Biochemist: A tryptophan on one of the target's strands offers its broad indole ring to a small binder. The target is an OAA-family lectin sugar binding domain-containing protein from Nocardioides zeae.

Target sequence: MNVRRRLAQLCALPLVAVGLAAAGQAPATAADYEWTLYSNTGSSVAKLVWRDGTNTLCVKRTGSLGTLYGSVRHPDGGWTTLVVHGDSDCRTVSIREDYWTQFSLRSSLRPGGQATWNGYT

Starting minibinder: QMKLQPVKKYKDGLFVVYLIDDDDPDNWYAYGQFKTKKEAEEARKEVKKNLPEVKKFFEEIRNL

Structure prediction before any mutation:
């Protein structure tokens, strides 16, 4: 079981070179994550949360900058995107388990910036 | 043009690799979140090596 998961995860890593640098820090199995998007001045704009147990993606506003777009990338190169106008929202994501991929968070307003991180689903 | 910047440390102590559009400095792009400067510097080397691909990736995210 775990060996099959690790081999599948490693095969996905060569497709994204920057992901290889982050893979040395990744847990052996999928994990919960919380990442922060900062504005161009260093102020907190929002957080992106991944909950492994329920395959749930959440966006939590911590600043007042724009509409927020939280996303996770699928094996086929497509994205599931959660659009947040208010304070927070969550959605369940149907995606391959234990898949090393990219998560992203951006604001509709330029000072809010955009960010990406690597993680296991 | 997006330009790769020196590694940045957030006030919470985490490090990030980032790019800034030199035509629009408000337009900035963060890659990763690292516990140590060494990890961030290693990631920055990989981003620099693959800069055209990284730029395309951030353009894709901008349109999500």
């Amino acid at each position: 079981m775990n060996v099959r998961r690790r081999l599948a995860q490693l095969c996905a890593l060569p497709l994204v070179a920057v992901g290889l640098a982050a893979a040395g820090q990744a847990p052996a199995t999928a994990a919960d994550y919380e990442w922060t998007l900062y504005s161009n001045t260093g102020s907190s704009v929002a957080k992106l949360v991944w909950r492994d147990g329920t395959n749930t993606l959440c966006v939590k506003r911590t600043g007042s900058l724009g509409t927020l777009y939280g996303s996770v990338r699928h094996p086929d190169g497509g994205w599931t995107t959660l659009v947040v106008h208010g304070d927070s929202d969550c959605r369940t994501v149907s995606i391959r388990e234990d898949y090393w991929t990219q998560f992203s968070l951006r604001s509709s307003l330029r000072p809010g910036g955009q960010a990406t991180w690597n993680g296991y689903t | 043009q997006m330009k790769l910047q020196p590694v940045k440390k957030y006030k919470d102590g985490l490090f990030v690799v980032y790019l800034i559009d030199d035509d629009d400095p408000d337009n900035w792009y963060a890659y990763g979140q690292f516990k140590t400067k060494k990890e961030a510097e290693e990631a920055r080397k990989e981003v620099k090596k693959n800069l055209p691909e990284v730029k395309k990736f951030f353009e894709e995210i901008r349109n999500l």

How do they meet?

Structural biologist: The binder's helix covers that tryptophan, W79, while a binder strand pairs with the target's Q114 and T116. Every structure and binding effect here is calculated, with nothing measured. Each round alters the parent sequence, the best binder so far.

Biochemist: What does Y31S do, on that pairing strand?

Structural biologist: It is predicted to diminish binding. Tyrosine lies against the target's V18 and T116 and hydrogen-bonds to N118. Serine, probably too short, only grazes V16 and T116, and the binder shifts.

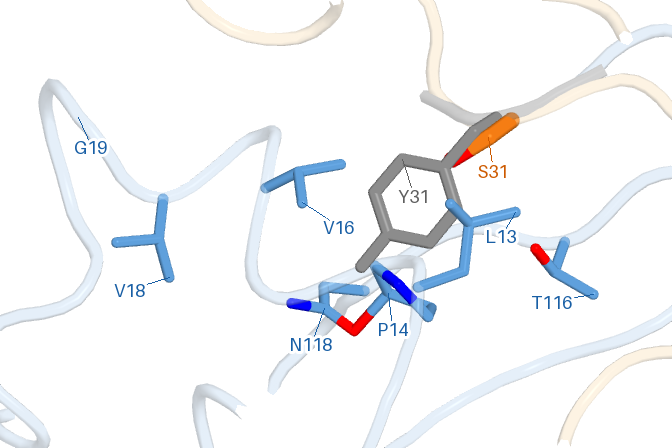
Y31S near target T116 and N118, with the old side chain gray, the new orange and target residues blue. Throughout, dashed lines are the polar contacts of just the one model drawn; a bond that most other predictions lack is treated as absent in the text.

Biochemist: And Y10I, on another strand?

Structural biologist: Predicted affinity falls. Both residues touch the target's Y38, but the pose moves and binder D26 loses its hydrogen bond to target N40. The local contact alone doesn't explain the drop.

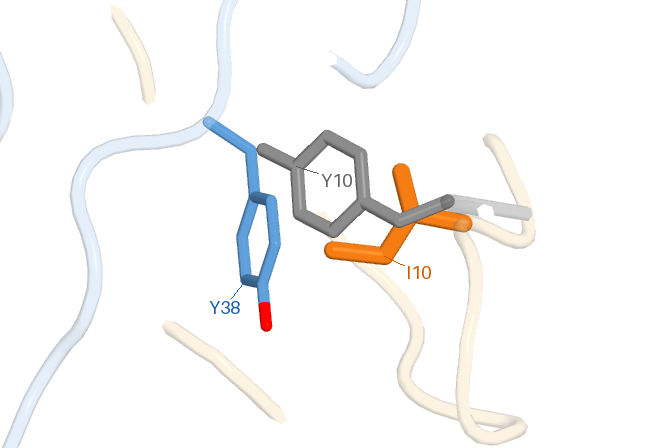
Y10I beside target Y38.

Biochemist: What about L64R, at the binder's tail?

Structural biologist: Predicted affinity is far lower. Arginine keeps leucine's contact with target W79 and adds a backbone hydrogen bond to R106. However, the binder moves, breaking its D24 salt bridge to R110 and its E60 hydrogen bond to W79. Positive charge may suit this arginine-bearing surface poorly.

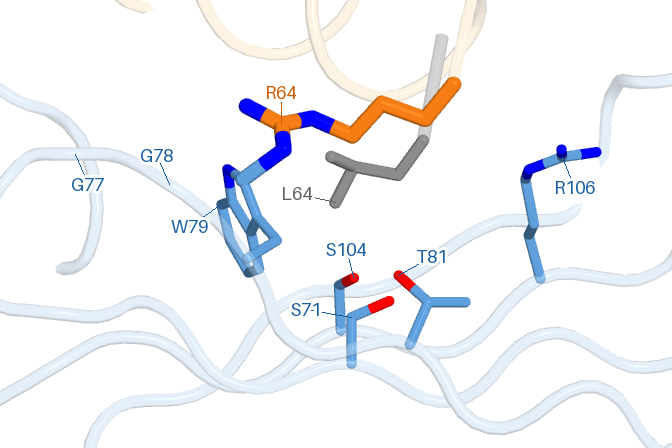
L64R near target W79 and R106.

Biochemist: How does N27Q fare, on the pairing strand?

Structural biologist: It is predicted to boost binding, and joins the parent sequence. Asparagine hardly reaches the target's R110. Glutamine rests against it and hydrogen-bonds to the G112 backbone, so an extra methylene seems to bring the amide within range of that loop.

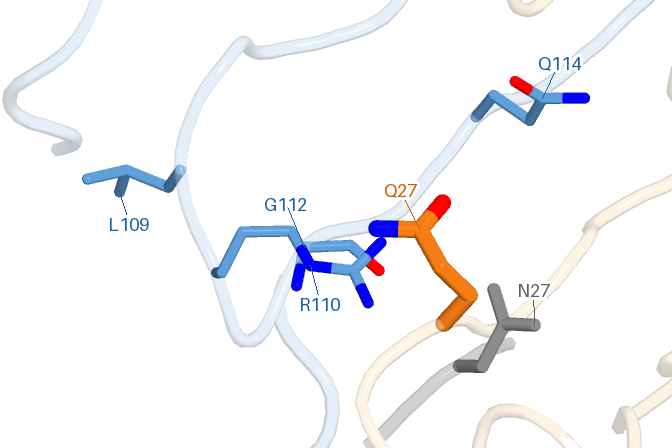
N27Q near target R110 and G112.

Biochemist: Suppose Q27Y comes with Y31S?

Structural biologist: Predicted affinity hardly changes, so the parent sequence stays. In a shifted pose, Y27 gives up the bond to target G112 but spreads over R110, G113 and Q114, hydrogen-bonding to Q114. S31 again loses the N118 bond. The new tyrosine may offset the missing one.

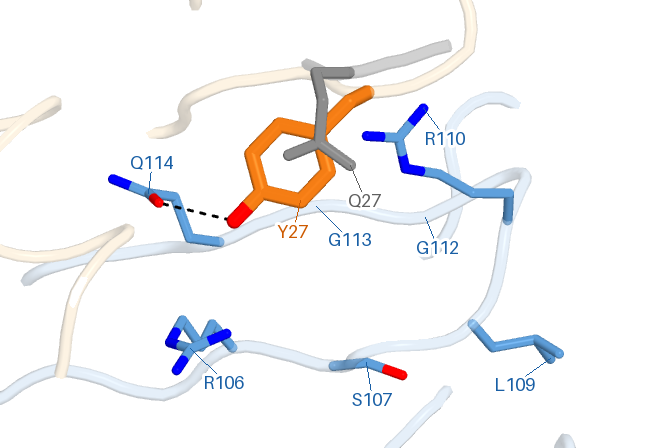
Q27Y near target R110, G113 and Q114.

Biochemist: And E42R with E53I, in the helix?

Structural biologist: Predicted affinity rises, and both are carried forward. Neither glutamate has a steady partner. R42 brushes the target's A21, while I53 settles against its C11 and P14. That nonpolar contact is a plausible cause, though neither substitution appears alone.

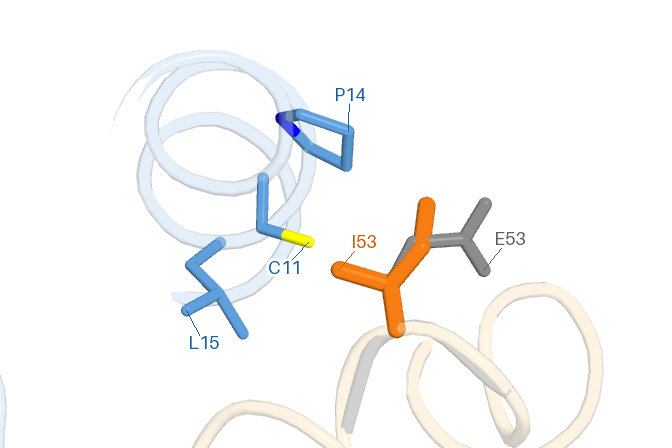
E53I near target C11 and P14, with the old binder laid onto the new pose.

Biochemist: What happens with Y10V and Q27G?

Structural biologist: This variant is less likely to bind, by the model. Valine retains contact with the target's Y38 and G42. Glycine surrenders the G112 bond and most contact with R110, and binder D26 and W28 lose their backbone bonds to G112 too. Loosening that loop may be the cost.

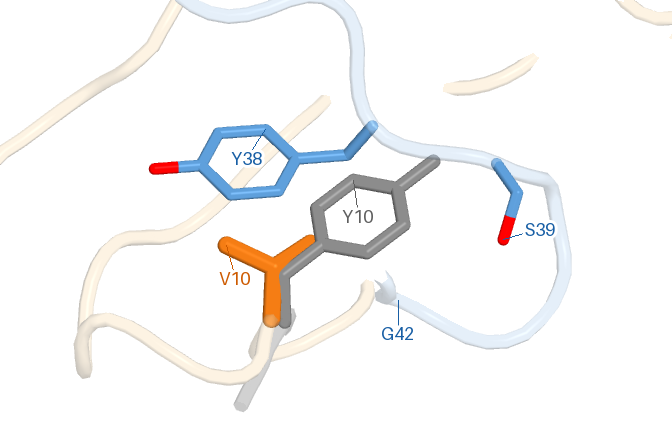
Y10V near target Y38 and G42.

Biochemist: What about Q33I in a loop, plus F58M in the helix?

Structural biologist: The pair is predicted to be severely damaging. Q33 normally hydrogen-bonds to the target backbone at E34 and T36, which isoleucine's side chain cannot do, and F58 covers target Q114 and T116. The variant has no reliable placement, so its contacts are unknown and the blame can't be divided.

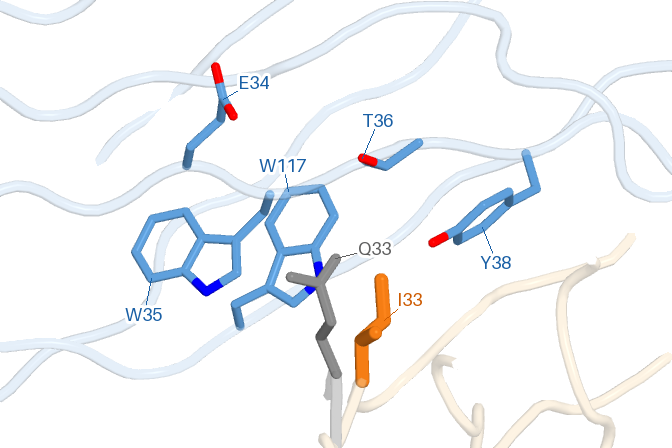
Q33I near target E34, W35 and T36, with the variant laid onto the earlier design's pose.

Biochemist: And F57Y with E60D, also in the helix?

Structural biologist: Predicted affinity is lower. Tyrosine keeps the target's W79, Q102 and T116, gaining a hydrogen bond to T116 but losing L15. The shorter aspartate loses glutamate's hold on W79, including its hydrogen bond. Either substitution could be responsible.

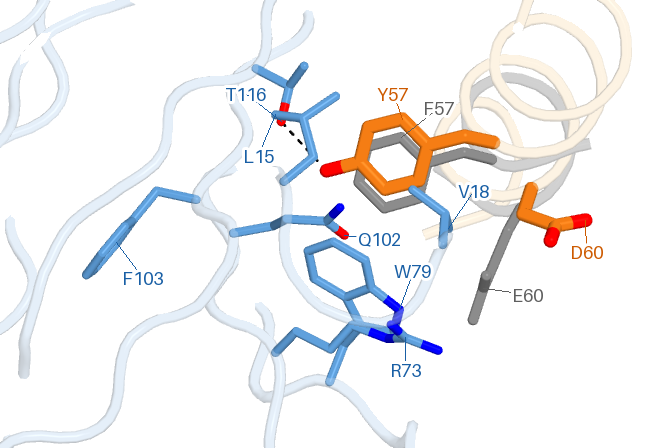
F57Y and E60D near target W79, Q102 and T116.

Biochemist: How about Y10I with W28H, on the pairing strand?

Structural biologist: Together they are predicted to diminish binding. I10 keeps target Y38 but loses G42. Histidine preserves tryptophan's hydrogen bond to the Y38 backbone but lets go of P111 and G112, perhaps because its ring spans less. Y10I alone already lowers predicted affinity, so histidine's share is uncertain.

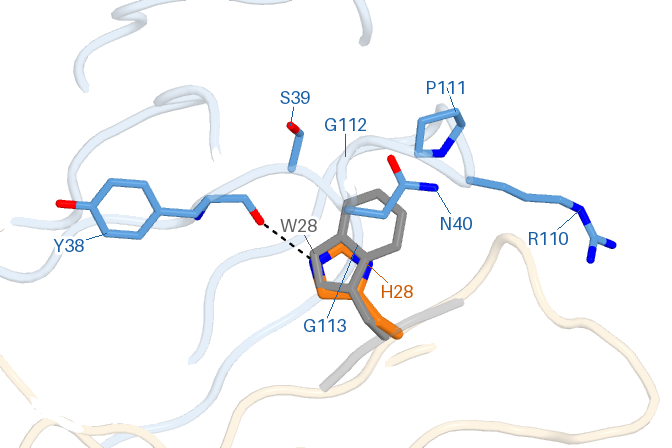
W28H among target Y38, N40, P111 and G112.

Biochemist: What if Q27N restores the original residue?

Structural biologist: Predicted affinity falls sharply. Asparagine loses the bond to target G112 and scarcely meets R110. The pose shifts, and binder D26 also loses its backbone pairing with G112. Reach again appears to matter.

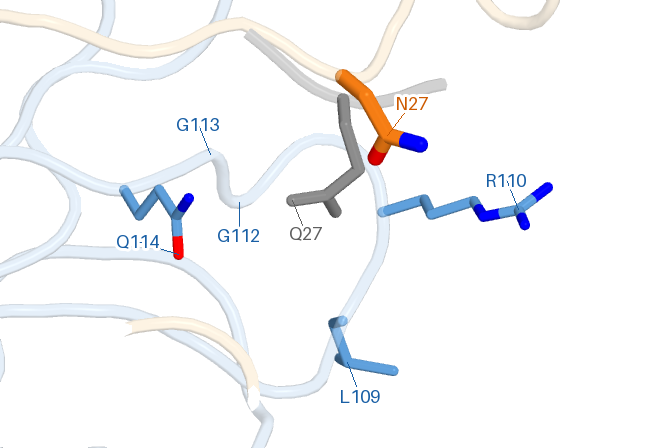
Q27N near target R110 and G112.

Biochemist: And F34L, in the loop after that strand?

Structural biologist: It is much less likely to bind, by the model. Phenylalanine touches the target's A22, whereas leucine finds no steady partner. Binder G32 and Q33 also lose hydrogen bonds to target W117 and E34, suggesting that the ring braces this loop.

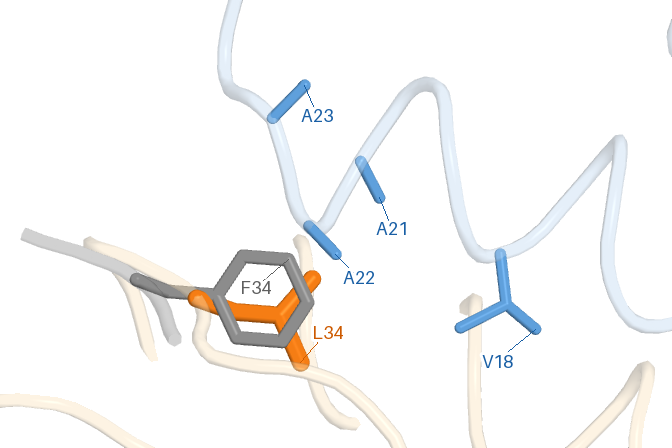
F34L near target A22.

Biochemist: What does Y31T do?

Structural biologist: Predicted affinity is lower. Threonine hydrogen-bonds to the target's T116 backbone but forfeits tyrosine's contact with V18 and its bonds to G19 and N118. As with serine, a hydroxyl on a short side chain seems a poor replacement.

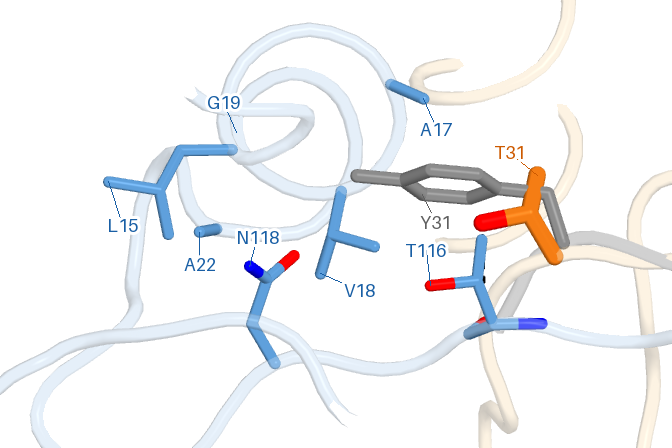
Y31T near target V18, T116 and N118.

Biochemist: And Q33Y by itself?

Structural biologist: It is predicted to diminish binding greatly. Glutamine's contacts with the target's E34, W35 and T36 give way to tyrosine's with Y38 and A115. The binder moves, and its D12 loses Y38. The ring probably cannot fit where the slender amide does.

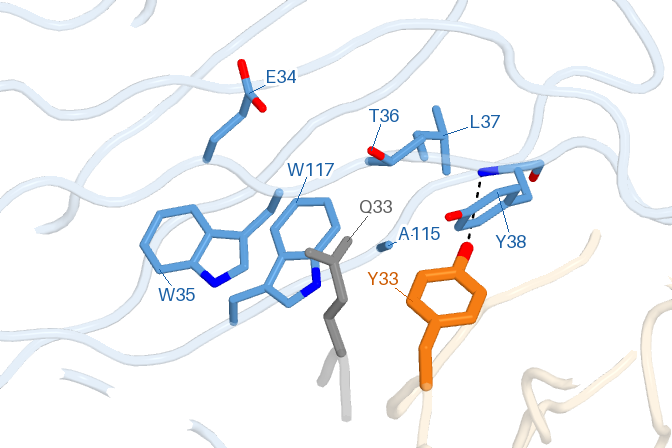
Q33Y near target W35, T36 and Y38.

Biochemist: What about F57L?

Structural biologist: It is predicted to be advantageous, and enters the parent sequence. Leucine drops target L15 but keeps W79, Q102 and T116. Binder E60 gains a salt bridge to R73, I61 reaches T116, and the R62 backbone bonds to Q114. A smaller side chain may let the helix seat better.

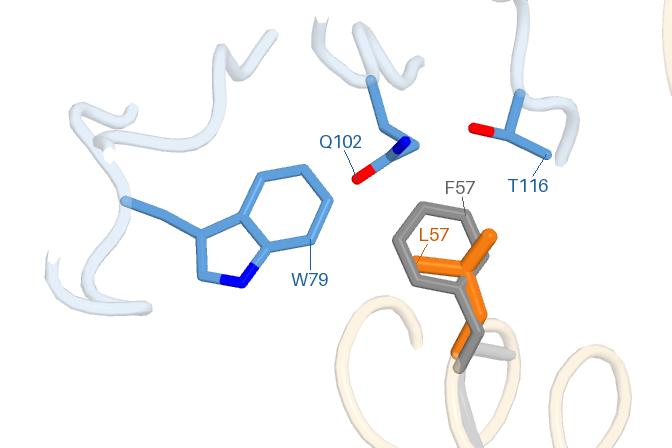
F57L near target W79, Q102 and T116, with the old binder laid onto the new pose.

Biochemist: And Y10V with R62K, at the helix's end?

Structural biologist: They are predicted to be tolerated, without gain, so neither is kept. Valine still touches the target's Y38 and G42. Lysine preserves the bonds to R106 and Q114, which use the binder's backbone and so need no particular side chain.

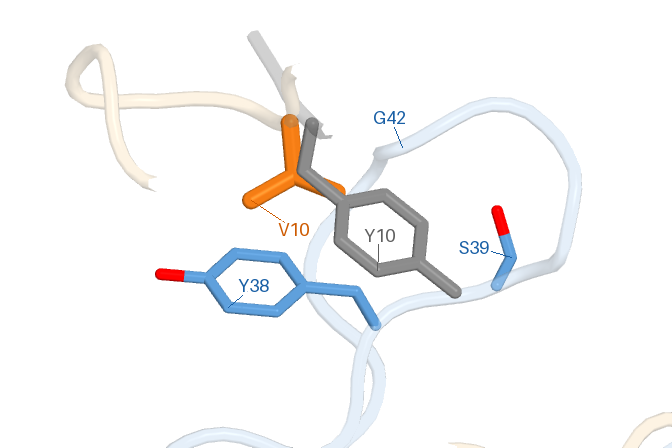
Y10V beside target Y38, S39 and G42.

Biochemist: How does Q27M fare?

Structural biologist: Predicted affinity is about level, and glutamine stays. In this parent sequence, Q27 only skims the target's L109, R110 and G112. Methionine leans on R110 and G112, though backbone bonds from binder R62 and L64 disappear. Length may count for more than the amide.

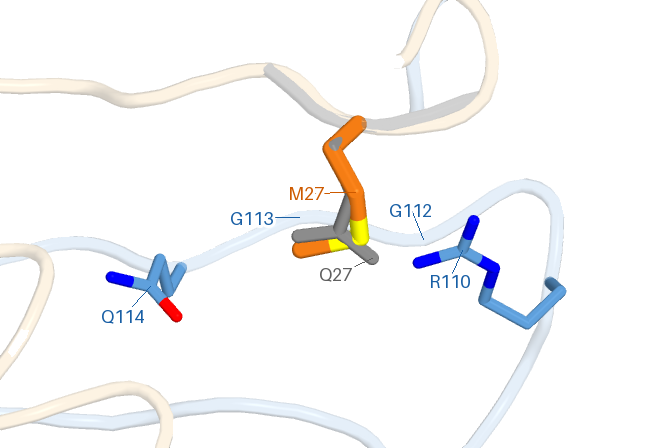
Q27M near target R110 and G112, with the old binder laid onto the new pose.

Biochemist: And D12E in a loop, with L14S on the adjoining strand?

Structural biologist: Predicted affinity is essentially unchanged, so both are left behind. Glutamate keeps aspartate's contact and hydrogen bond with target Y38. Serine adds its own bond to Y38, which leucine only grazes, but the extra polar contact brings no evident benefit.

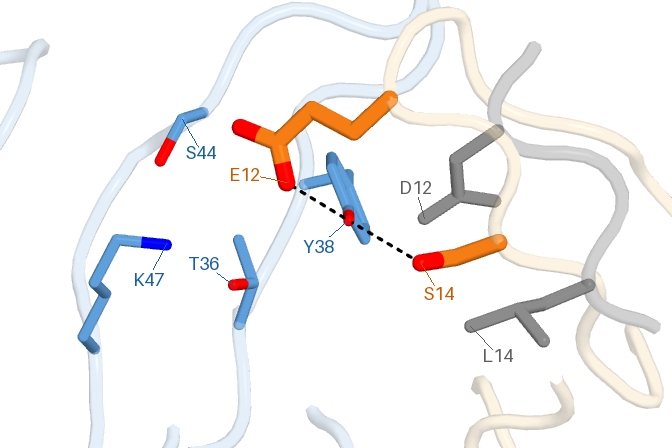
D12E and L14S near target Y38.

Biochemist: Which design comes out best overall?

Structural biologist: The one carrying N27Q, E42R, E53I and F57L. Its predicted affinity is far higher than at the start, and its interface is modelled with confidence.

Final sequence: QMKLQPVKKYKDGLFVVYLIDDDDPDQWYAYGQFKTKKEAERARKEVKKNLPIVKKLFEEIRNL

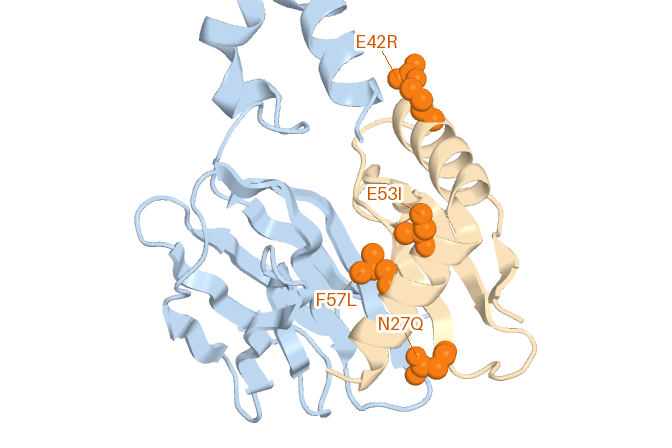
The final complex, with the target pale blue, the binder pale orange and side chains differing from the start as orange spheres.

Biochemist: So what does this target want?

Structural biologist: The predictions favor a strand whose backbone, at binder W28, A30 and G32, pairs with target G112, Q114 and T116. Along and beyond it, they favor a long side chain at 27, tyrosine at 31, glutamine at 33, phenylalanine at 34 and, less certainly, tryptophan at 28.

Around target W79 and T116, the preferred helix offers nonpolar L57, F58 and I61, followed by L64, with R42 and I53 supported only as a pair. The binder's acidic E60 and D24 meet target R73 and R110. Target Y38 accepts aspartate or glutamate at binder 12, with tyrosine or, in one pairing, valine at 10.

The predictions generally disfavor short side chains at 27 and 31, isoleucine at 10, tyrosine at 33, leucine at 34 and arginine at 64. A new hydrogen bond rarely seems worth disturbing its neighbors.